Engineer: The target is acyl-CoA thioester hydrolase from Arcobacteraceae: MQIRVYYEDTDAGGVVYHANYLKYCERARSEFFFQAGLTPVIDDAHFVIRKMDCDFLKSAFFADMLDVTSRIEIINRASFVMIQEIKRNGEVLFRTRATLVLAKDGKPKKIDSNIKDLLQSLFAKIEQ

The starting antibody Fv, with chains H: and L: each numbered sequentially, is: VH: QVQLVQSGAEVKKPGASVKVSCKASGYTFTNSKINWMRQAPGQGLEWMGWIDPRYGTTTYADKFQGRVTFTLDTSISTAYMELSRLRSDDTAVYYCARDGFVGGSLGYWGQGTLVTVSS VL: DVVMTQSPLSLPVTLGQPASISCRSSQSLEAVNDINILHWYLQKPGQSPQLLIYLNNFRVSGVPDRFSGSGSGTDFTLKISRVEAEDVGVYYCMQSLQQPFTFGQGTKLEIK

Structure prediction before any mutation:
């Protein structure tokens, strides 16, 4: 997923605020659903981030074209882990390891075999 | 447990209007669109449109545009379909349904409401 | 509008034998990542339709594994590996990729 950096994402010096990297990652996760004609809701459950480990490696600037990549690392019984990177011309600027859960009516939802298969289909990327 | 309960059968004359109710329970009413379908006797299913309870926005299939109105009463978790200027070929069972596992997959249906239009 | 065409329209089957129902769309139902936005329903006599399979090949919880969906693009198939008496009814395919949502004409499955 490609994202152009606009002034609204930056400080007065044209540098992207670190919090906006998290917003770019959320857009990228949601876009897998939208591109499939879906919304990021499964069986009345929505995604909640339980934990994020973030590496802020290099700054992004106004007018940069960023590329956000996403992949599933592991799917557990009650959570799954995504690795997302934000790149500029192949150089990684930001990396996160996000642990997500499904929440339904304020309670965690187990990831059964049907949900697991759907997640794997939605986030399947075959590069070359 | 998700449940959609519809109002009872109706008999109408040509030119009249009918309003069918669909009461939802077992989920947060604003989380899913309510779709309306109909099925003429011995015929297949026809989608009429949907209403989004979160925003009150509607989409009508072109065939019904100008004759059908979808409304809500969120205080009682109820959707309504009103079809005006009834004709004999509007005789059908009318269904409400909401999304199942994913959007657009119509996983939960009301029991149906027979509307008979006769002269 | 996306036209959904089912065949056969009438399907008499001997108990315990396989059944196969075809659904063809006038436009591709494939979204990204090889997901097809097509669903299968069974309407048993006197009942509301019930969702069996969503997104072509995902079974609803509680639907027997003798039901399976396959195909892609414009050609889809619902298979029943061994027909049981409870499988009698009218089967519909439906697309929800584009509005208006459209159903096939239905396939009436009967035990002969």
């Amino acid at each position: 997923m490609q994202i152009r950096v606009y002034y609204e994402d930056t400080d007065a010096g044209g540098v992207v605020y670190h919090a906006n990297y998290l917003k770019y990652c959320e857009r990228a996760r949601s876009e897998f659903f939208f591109q499939a004609g879906l919304t990021p809701v499964i069986d009345d459950a929505h995604f909640v981030i339980r934990k994020m480990d973030c590496d802020f490696l290099k700054s992004a600037f106004f007018a940069d074209m960023l590329d956000v990549t996403s992949r599933i690392e592991i799917i557990n019984r009650a959570s799954f882990v995504m690795i997302q990177e934000i790149k500029r011309n192949g150089e990684v600027l930001f990396r996160t390891r996000a642990t997500l859960v499904l929440a339904k009516d304020g309670k965690p939802k187990k990831i059964d075999s049907n949900i697991k298969d759907l997640l794997q289909s939605l986030f399947a990327k075959i590069e070359q | 447990q998700v449940q959609l309960v519809q109002s009872g059968a109706e008999v109408k004359k040509p030119g009249a209007s009918v309003k069918v109710s669909c009461k939802a329970s077992g989920y947060t009413f604003t989380n899913s669109k309510i779709n309306w379908m109909r099925q003429a006797p011995g015929q297949g299913l026809e989608w009429m449109g949907w209403i989004d309870p979160r925003y009150g926005t509607t989409t009508y299939a072109d065939k019904f545009q100008g004759r059908v109105t979808f409304t809500l009463d969120t205080s009682i978790s109820t959707a309504y379909m009103e079809l005006s200027r009834l004709r004999s070929d509007d005789t059908a069972v009318y269904y409400c349904a909401r999304d199942g596992f994913v959007g657009g997959s119509l996983g939960y249906w009301g029991q149906g409401t027979l509307v008979t239009v006769s002269s | 509008d996306v036209v959904m065409t089912q065949s056969p329209l009438s399907l008499p089957v001997t108990l315990g034998q396989p059944a196969s129902i075809s659904c063809r769309s006038s436009q591709s139902l494939e979204a990204v990542n090889d997901i097809n936005i097509l669903h299968w329903y069974l309407q048993k006599p006197g009942q509301s339709p019930q969702l069996l399979i969503y997104l072509n090949n995902f079974r609803v919880s509680g639907v027997p594994d003798r039901f399976s969906g396959s195909g892609s693009g414009t050609d889809f198939t619902l298979k029943i590996s061994r027909v049981e008496a409870e499988d009698v009814g009218v089967y519909y395919c439906m697309q929800s990729l584009q509005q208006p949502f459209t159903f096939g004409q239905g396939t009436k499955l009967e035990i002969k």

Every structure and binding outcome here is predicted, and none is measured.

The first round pairs L:Ile37Phe with L:Phe58Thr. What happens?

Analyst: L:Ile37 in CDR-L1 grazes the target's Ala36, while L:Phe58 in CDR-L2 rests against its Asp117 and Leu118. The pair ranks worse, so the start remains the working design. No reliable pose emerges. Crowding at L:37 or loss of the ring at L:58 could be responsible.

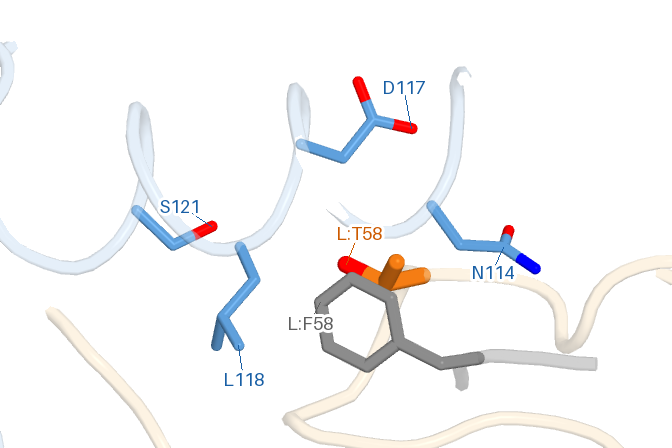
L:Phe58Thr by target Asn114, Asp117, Leu118 and Ser121, with the old side chain gray, the new orange and the target's residues blue. These views use one predicted model apiece and draw its polar contacts as dashes; the text counts only contacts that most of the models share.

Engineer: What about L:Val32Leu with L:Leu55Asp?

Analyst: L:Val32 in CDR-L1 touches target Gln35, and L:Leu55 in CDR-L2 meets target Leu38. Predicted binding is reduced, and both mutations are dropped. The pose is uncertain, though a carboxylate would plausibly make a poor partner for leucine.

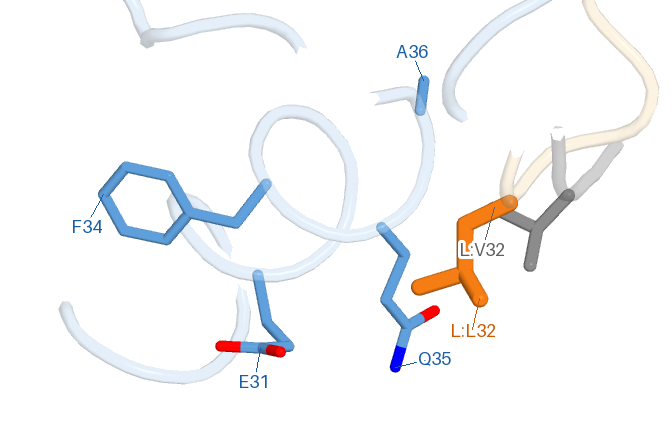
L:Val32Leu, overlaid on the earlier design's pose, by target Glu31, Phe34, Gln35 and Ala36.

Engineer: And L:Arg59Gln alone?

Analyst: This CDR-L2 arginine only brushes target Asn114. Predicted binding is essentially unchanged, so arginine stays. Glutamine hydrogen-bonds to Asn114 through its backbone, which suggests the side chain matters little.

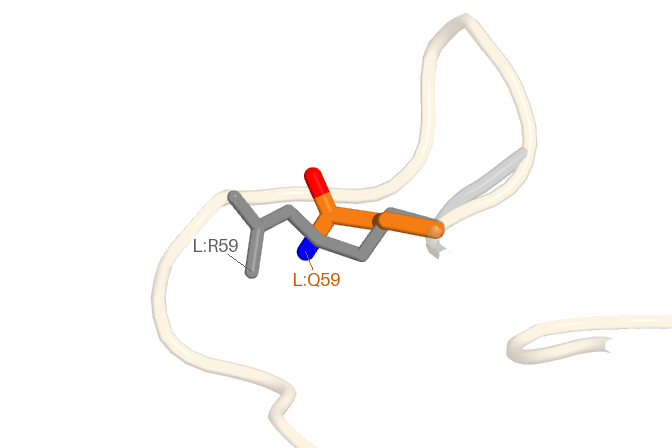
L:Arg59Gln, with no target residue near enough to draw.

Engineer: How does L:Ile37Leu fare?

Analyst: The isoleucine has just its glancing contact with target Ala36. The variant ranks better and becomes the working design. Leucine lightly touches target Ala36, Gly37 and Leu38. Moving the branch one carbon outward probably fits this helix end better without adding bulk.

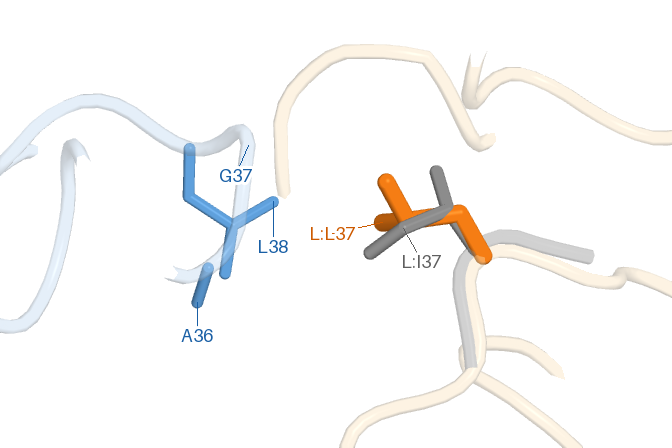
L:Ile37Leu beside target Ala36, Gly37 and Leu38.

Engineer: Next come H:Thr28Tyr and L:Ile35Met. Where do they sit?

Analyst: H:Thr28 in CDR-H1 hydrogen-bonds to target Asp105, and L:Ile35 in CDR-L1 lies against target Ala36 and Ser121. This is a far poorer predicted binder, and it is set aside. With no dependable pose, the cause is unclear. Tyrosine may be too large for threonine's bond, or flexible methionine may fit less snugly than isoleucine.

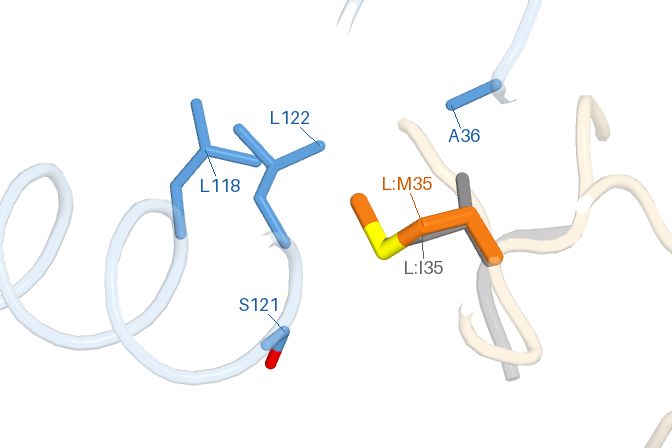
L:Ile35Met among target Ala36, Leu118, Ser121 and Leu122.

Engineer: What do H:Phe101Val and L:Phe58Tyr do together?

Analyst: H:Phe101 in CDR-H3 contacts target Ile42, Asp43, Asn114, Ile115 and Leu118, with a backbone-to-backbone hydrogen bond to Asp43. L:Phe58 leans on target Asp117 and Leu118. The pair is predicted to improve binding, and both mutations carry forward.

H:Val101 keeps only the backbone bond, while L:Tyr58 adds target Asn114 to its contacts. Elsewhere, L:Leu55 reaches target Leu118, L:Ile35 reaches Leu122, and L:Asn33 bonds to the backbone of Ser121. Removing the bulky ring may let the light chain settle against that target helix, but neither mutation can be credited alone.

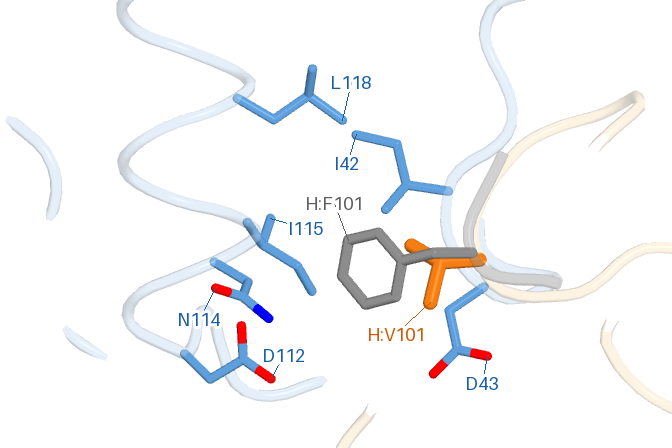
H:Phe101Val with target Ile42, Asp43, Asp112, Asn114, Ile115 and Leu118.

Engineer: Suppose L:Ile35Val comes with the reversal, L:Tyr58Phe.

Analyst: L:Ile35 now spans target Ala36, Ser121 and Leu122, and L:Tyr58 covers target Asn114, Asp117 and Leu118. The variant is expected to be a weaker binder, so the working design stands. Valine retains only Ala36, and phenylalanine loses Asn114. L:Asn33 picks up target Lys125 but loses its bonds to the Ser121 and Ala124 backbones, and L:Leu37 leaves target Gly37. Trimming both side chains seems to loosen the light chain's fit.

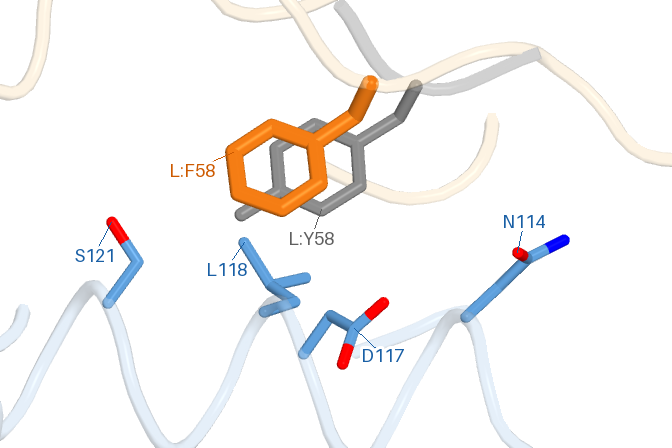
L:Tyr58Phe by target Asn114, Asp117, Leu118 and Ser121.

Engineer: What follows from H:Val101Asp plus L:Arg59Gln?

Analyst: Both existing residues bond through their backbones, H:Val101 to target Asp43 and L:Arg59 to target Asn114. The combination is predicted to impair binding and is not kept. Both bonds survive, but H:Asp101 puts a negative charge near Asp43, and L:Leu55 loses target Leu118. New contacts form from H:Asn31 to target Asp44 and from L:Tyr58 to target Ser121. Charge repulsion probably outweighs them, given that L:Arg59Gln is neutral in its earlier round.

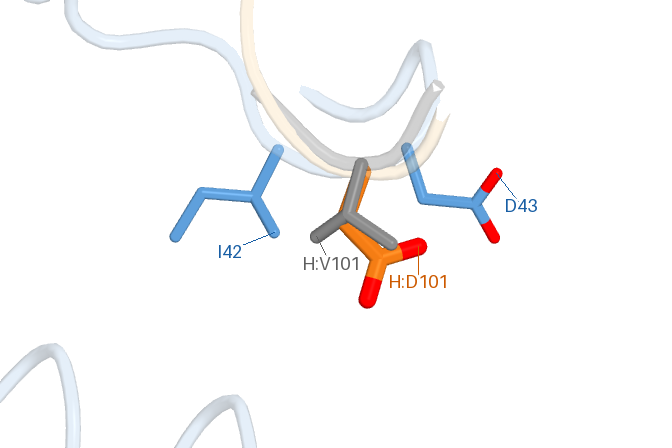
H:Val101Asp next to target Ile42 and Asp43.

Engineer: And H:Arg54Lys with L:Asn33Gly?

Analyst: H:Arg54 in CDR-H2 has no consistent contact, whereas L:Asn33 in CDR-L1 hydrogen-bonds to the target backbone at Ser121, Leu122 and Ala124. The variant ranks about the same, and neither mutation is adopted. Lysine also finds no partner, and glycine only skims Ser121. L:Ile35 loses target Ser121, L:Val32 trades target Ala36 for a backbone bond with Gln35, and H:Asn31 meets target Asp44. The gains may offset the losses, or the asparagine's bonds may be worth little more than bonds to water.

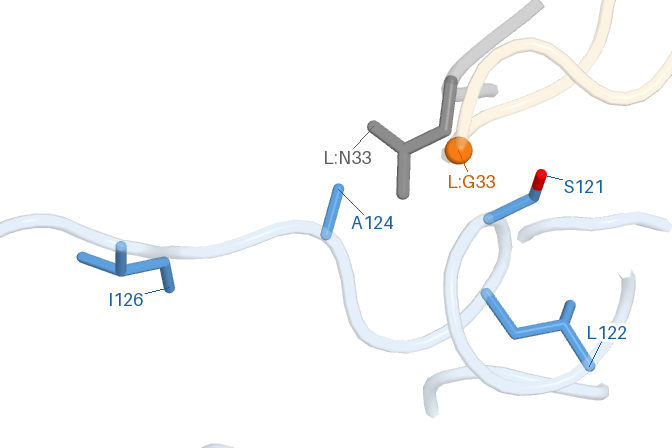
L:Asn33Gly near target Ser121, Leu122, Ala124 and Ile126.

Engineer: How does L:Arg59Gln do by itself on this working design?

Analyst: The arginine's backbone bonds to target Asn114. Predicted binding is unchanged, and arginine is retained. Glutamine makes the same bond, as expected of a main-chain contact. That points to H:Val101Asp as the harmful half of the earlier pair.

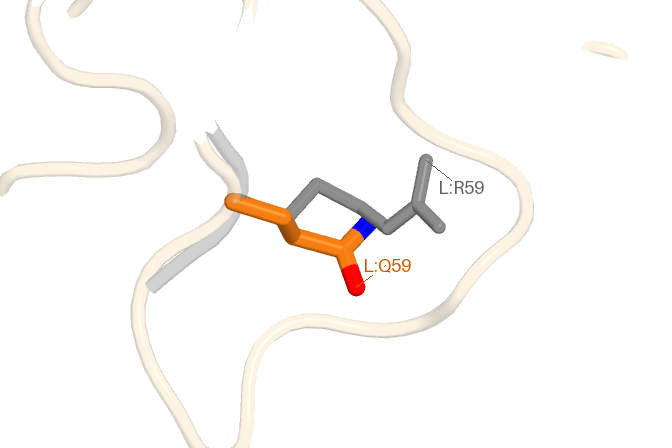
L:Arg59Gln, with no target residue within drawing range.

Engineer: What about H:Val101Ala?

Analyst: Valine's contact is the backbone bond with target Asp43. The two designs rank about level, so valine stays. Alanine preserves the bond, suggesting that valine's extra carbons contribute little.

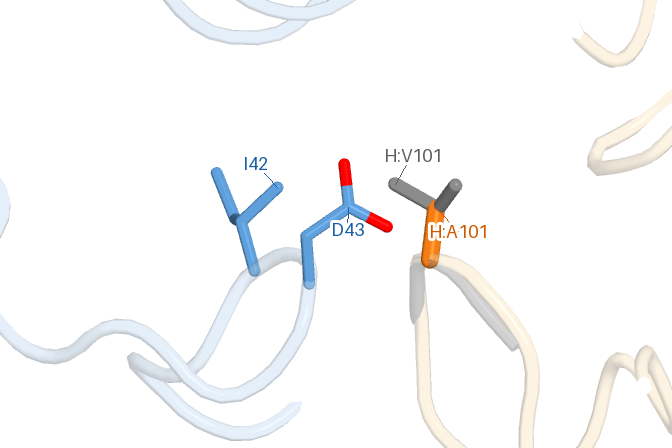
H:Val101Ala beside target Ile42 and Asp43.

Engineer: And H:Val101Ile together with H:Arg98Lys?

Analyst: Alongside valine's bond to target Asp43, H:Arg98 in CDR-H3 forms a salt bridge with target Asp44. Predicted binding holds steady, leaving the working design as it is. Lysine keeps the bridge, and isoleucine keeps the bond while also resting against Asp43. H:Asn31 gains contact with Asp44 and a hydrogen bond to target Asp105. Apparently either positive residue serves at H:98, and H:101 accepts several aliphatic sizes.

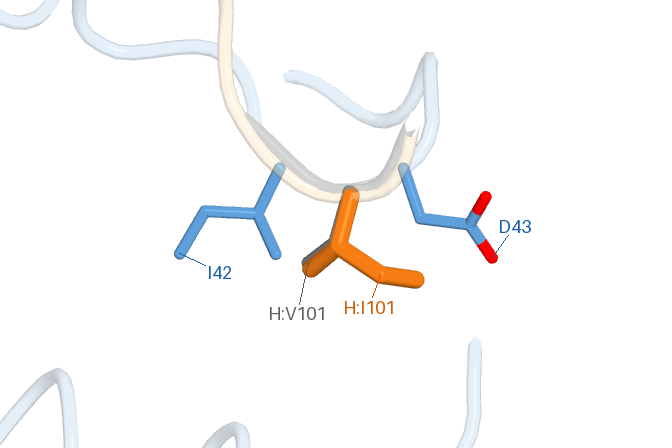
H:Val101Ile beside target Ile42 and Asp43.

Engineer: What if H:Arg98Lys is paired with H:Thr28Asn?

Analyst: The arginine bridges to target Asp44, and the threonine bonds to target Asp105. There is no clear shift in predicted binding, and neither is carried forward. Both replacements maintain those interactions, probably because they preserve the charge and the hydrogen-bond donor. H:Asn31 again engages Asp44 and Asp105, while L:Asn33 loses its bond to target Ala124.

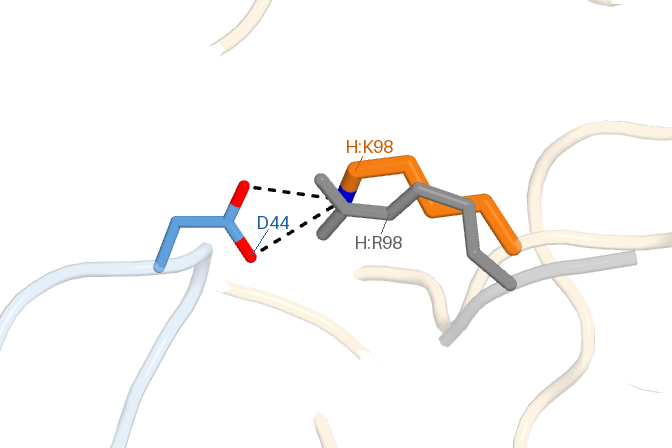
H:Arg98Lys with target Asp44.

Engineer: How does L:Ile35Leu compare?

Analyst: The isoleucine sits between target Ala36 on one helix and Ser121 and Leu122 on another. Leucine ranks worse and is discarded. It keeps Ser121 and Leu122 and gains target Leu118, but lets go of Ala36. L:Leu55 loses Leu118 and L:Asn33 its bond to target Ala124, although L:Tyr58 gains one to Ser121. Isoleucine's shape seems suited to touching both helices, whereas valine and leucine each reach only one.

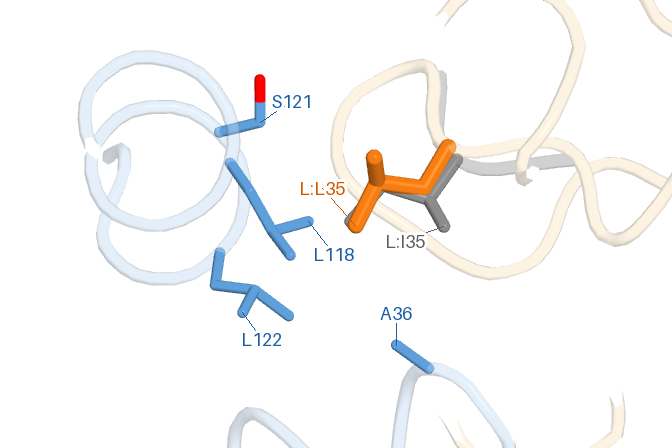
L:Ile35Leu among target Ala36, Leu118, Ser121 and Leu122.

Engineer: What happens with H:Tyr108Lys and L:Asn57Lys?

Analyst: H:Tyr108 in CDR-H3 grazes target Asp43, and L:Asn57 in CDR-L2 has no lasting contact. The result is a better predicted binder and becomes the working design. L:Lys57 forms a salt bridge with target Asp117, while H:Lys108 has no steady partner. L:Tyr58 also gains a hydrogen bond to Asp117, and H:Asn31 engages target Asp44 and Asp105, though L:Asn33 loses its bond to target Leu122. The bridge is a plausible cause, but added positive charge near the acidic loop may also help, and this round cannot separate the two.

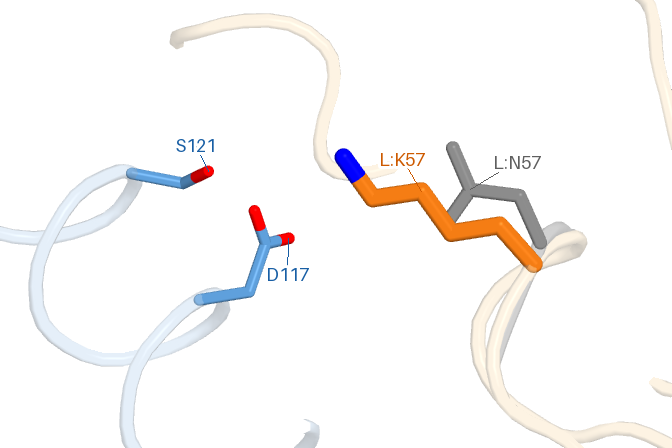
L:Asn57Lys with target Asp117 and Ser121.

Engineer: Which design ranks highest overall?

Analyst: That one, which carries H:Phe101Val, H:Tyr108Lys, L:Ile37Leu, L:Asn57Lys and L:Phe58Tyr. It ranks far better than the start, and its interface is predicted with confidence.

Its sequence is: VH: QVQLVQSGAEVKKPGASVKVSCKASGYTFTNSKINWMRQAPGQGLEWMGWIDPRYGTTTYADKFQGRVTFTLDTSISTAYMELSRLRSDDTAVYYCARDGVVGGSLGKWGQGTLVTVSS VL: DVVMTQSPLSLPVTLGQPASISCRSSQSLEAVNDINLLHWYLQKPGQSPQLLIYLNKYRVSGVPDRFSGSGSGTDFTLKISRVEAEDVGVYYCMQSLQQPFTFGQGTKLEIK

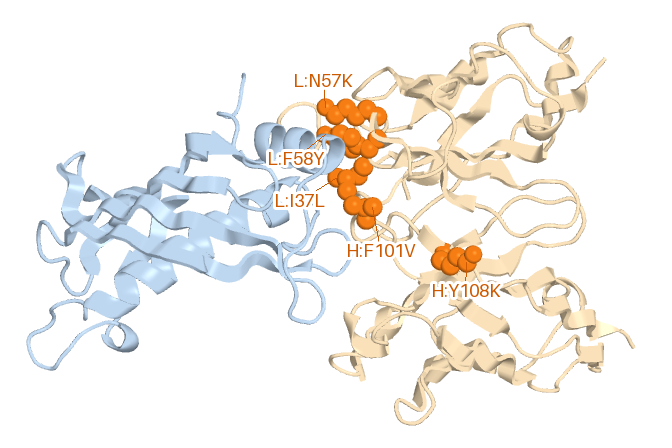
The whole final complex, with the target pale blue, the binder pale orange and side chains that differ from the start as orange spheres.

Engineer: So what does this target want from a binder?

Analyst: The predictions favor positive charges and hydrogen-bond donors facing its aspartates. That means arginine or lysine at H:98 for Asp44, lysine at L:57 for Asp117, and small polar residues at H:28 and H:31 for Asp105. At H:101 the backbone bonds to target Asp43, and alanine, valine or isoleucine all serve.

Against the target's helices and the adjoining Leu38, they favor closely fitted hydrophobic and aromatic side chains: isoleucine at L:35, leucine at L:37 and L:55, and tyrosine at L:58. Single mutations support the choices at L:35 and L:37, while those at L:55, L:57 and L:58 rest on pairs. H:54, L:33 and L:59 appear to tolerate the replacements tried.

The clearest things to avoid are a negative charge at H:101 and a residue at L:35 that reaches only one helix. With less certainty, the predictions also disfavor aspartate at L:55, methionine at L:35, losing the ring at L:58, and bulky aromatics at H:28, H:101 or L:37.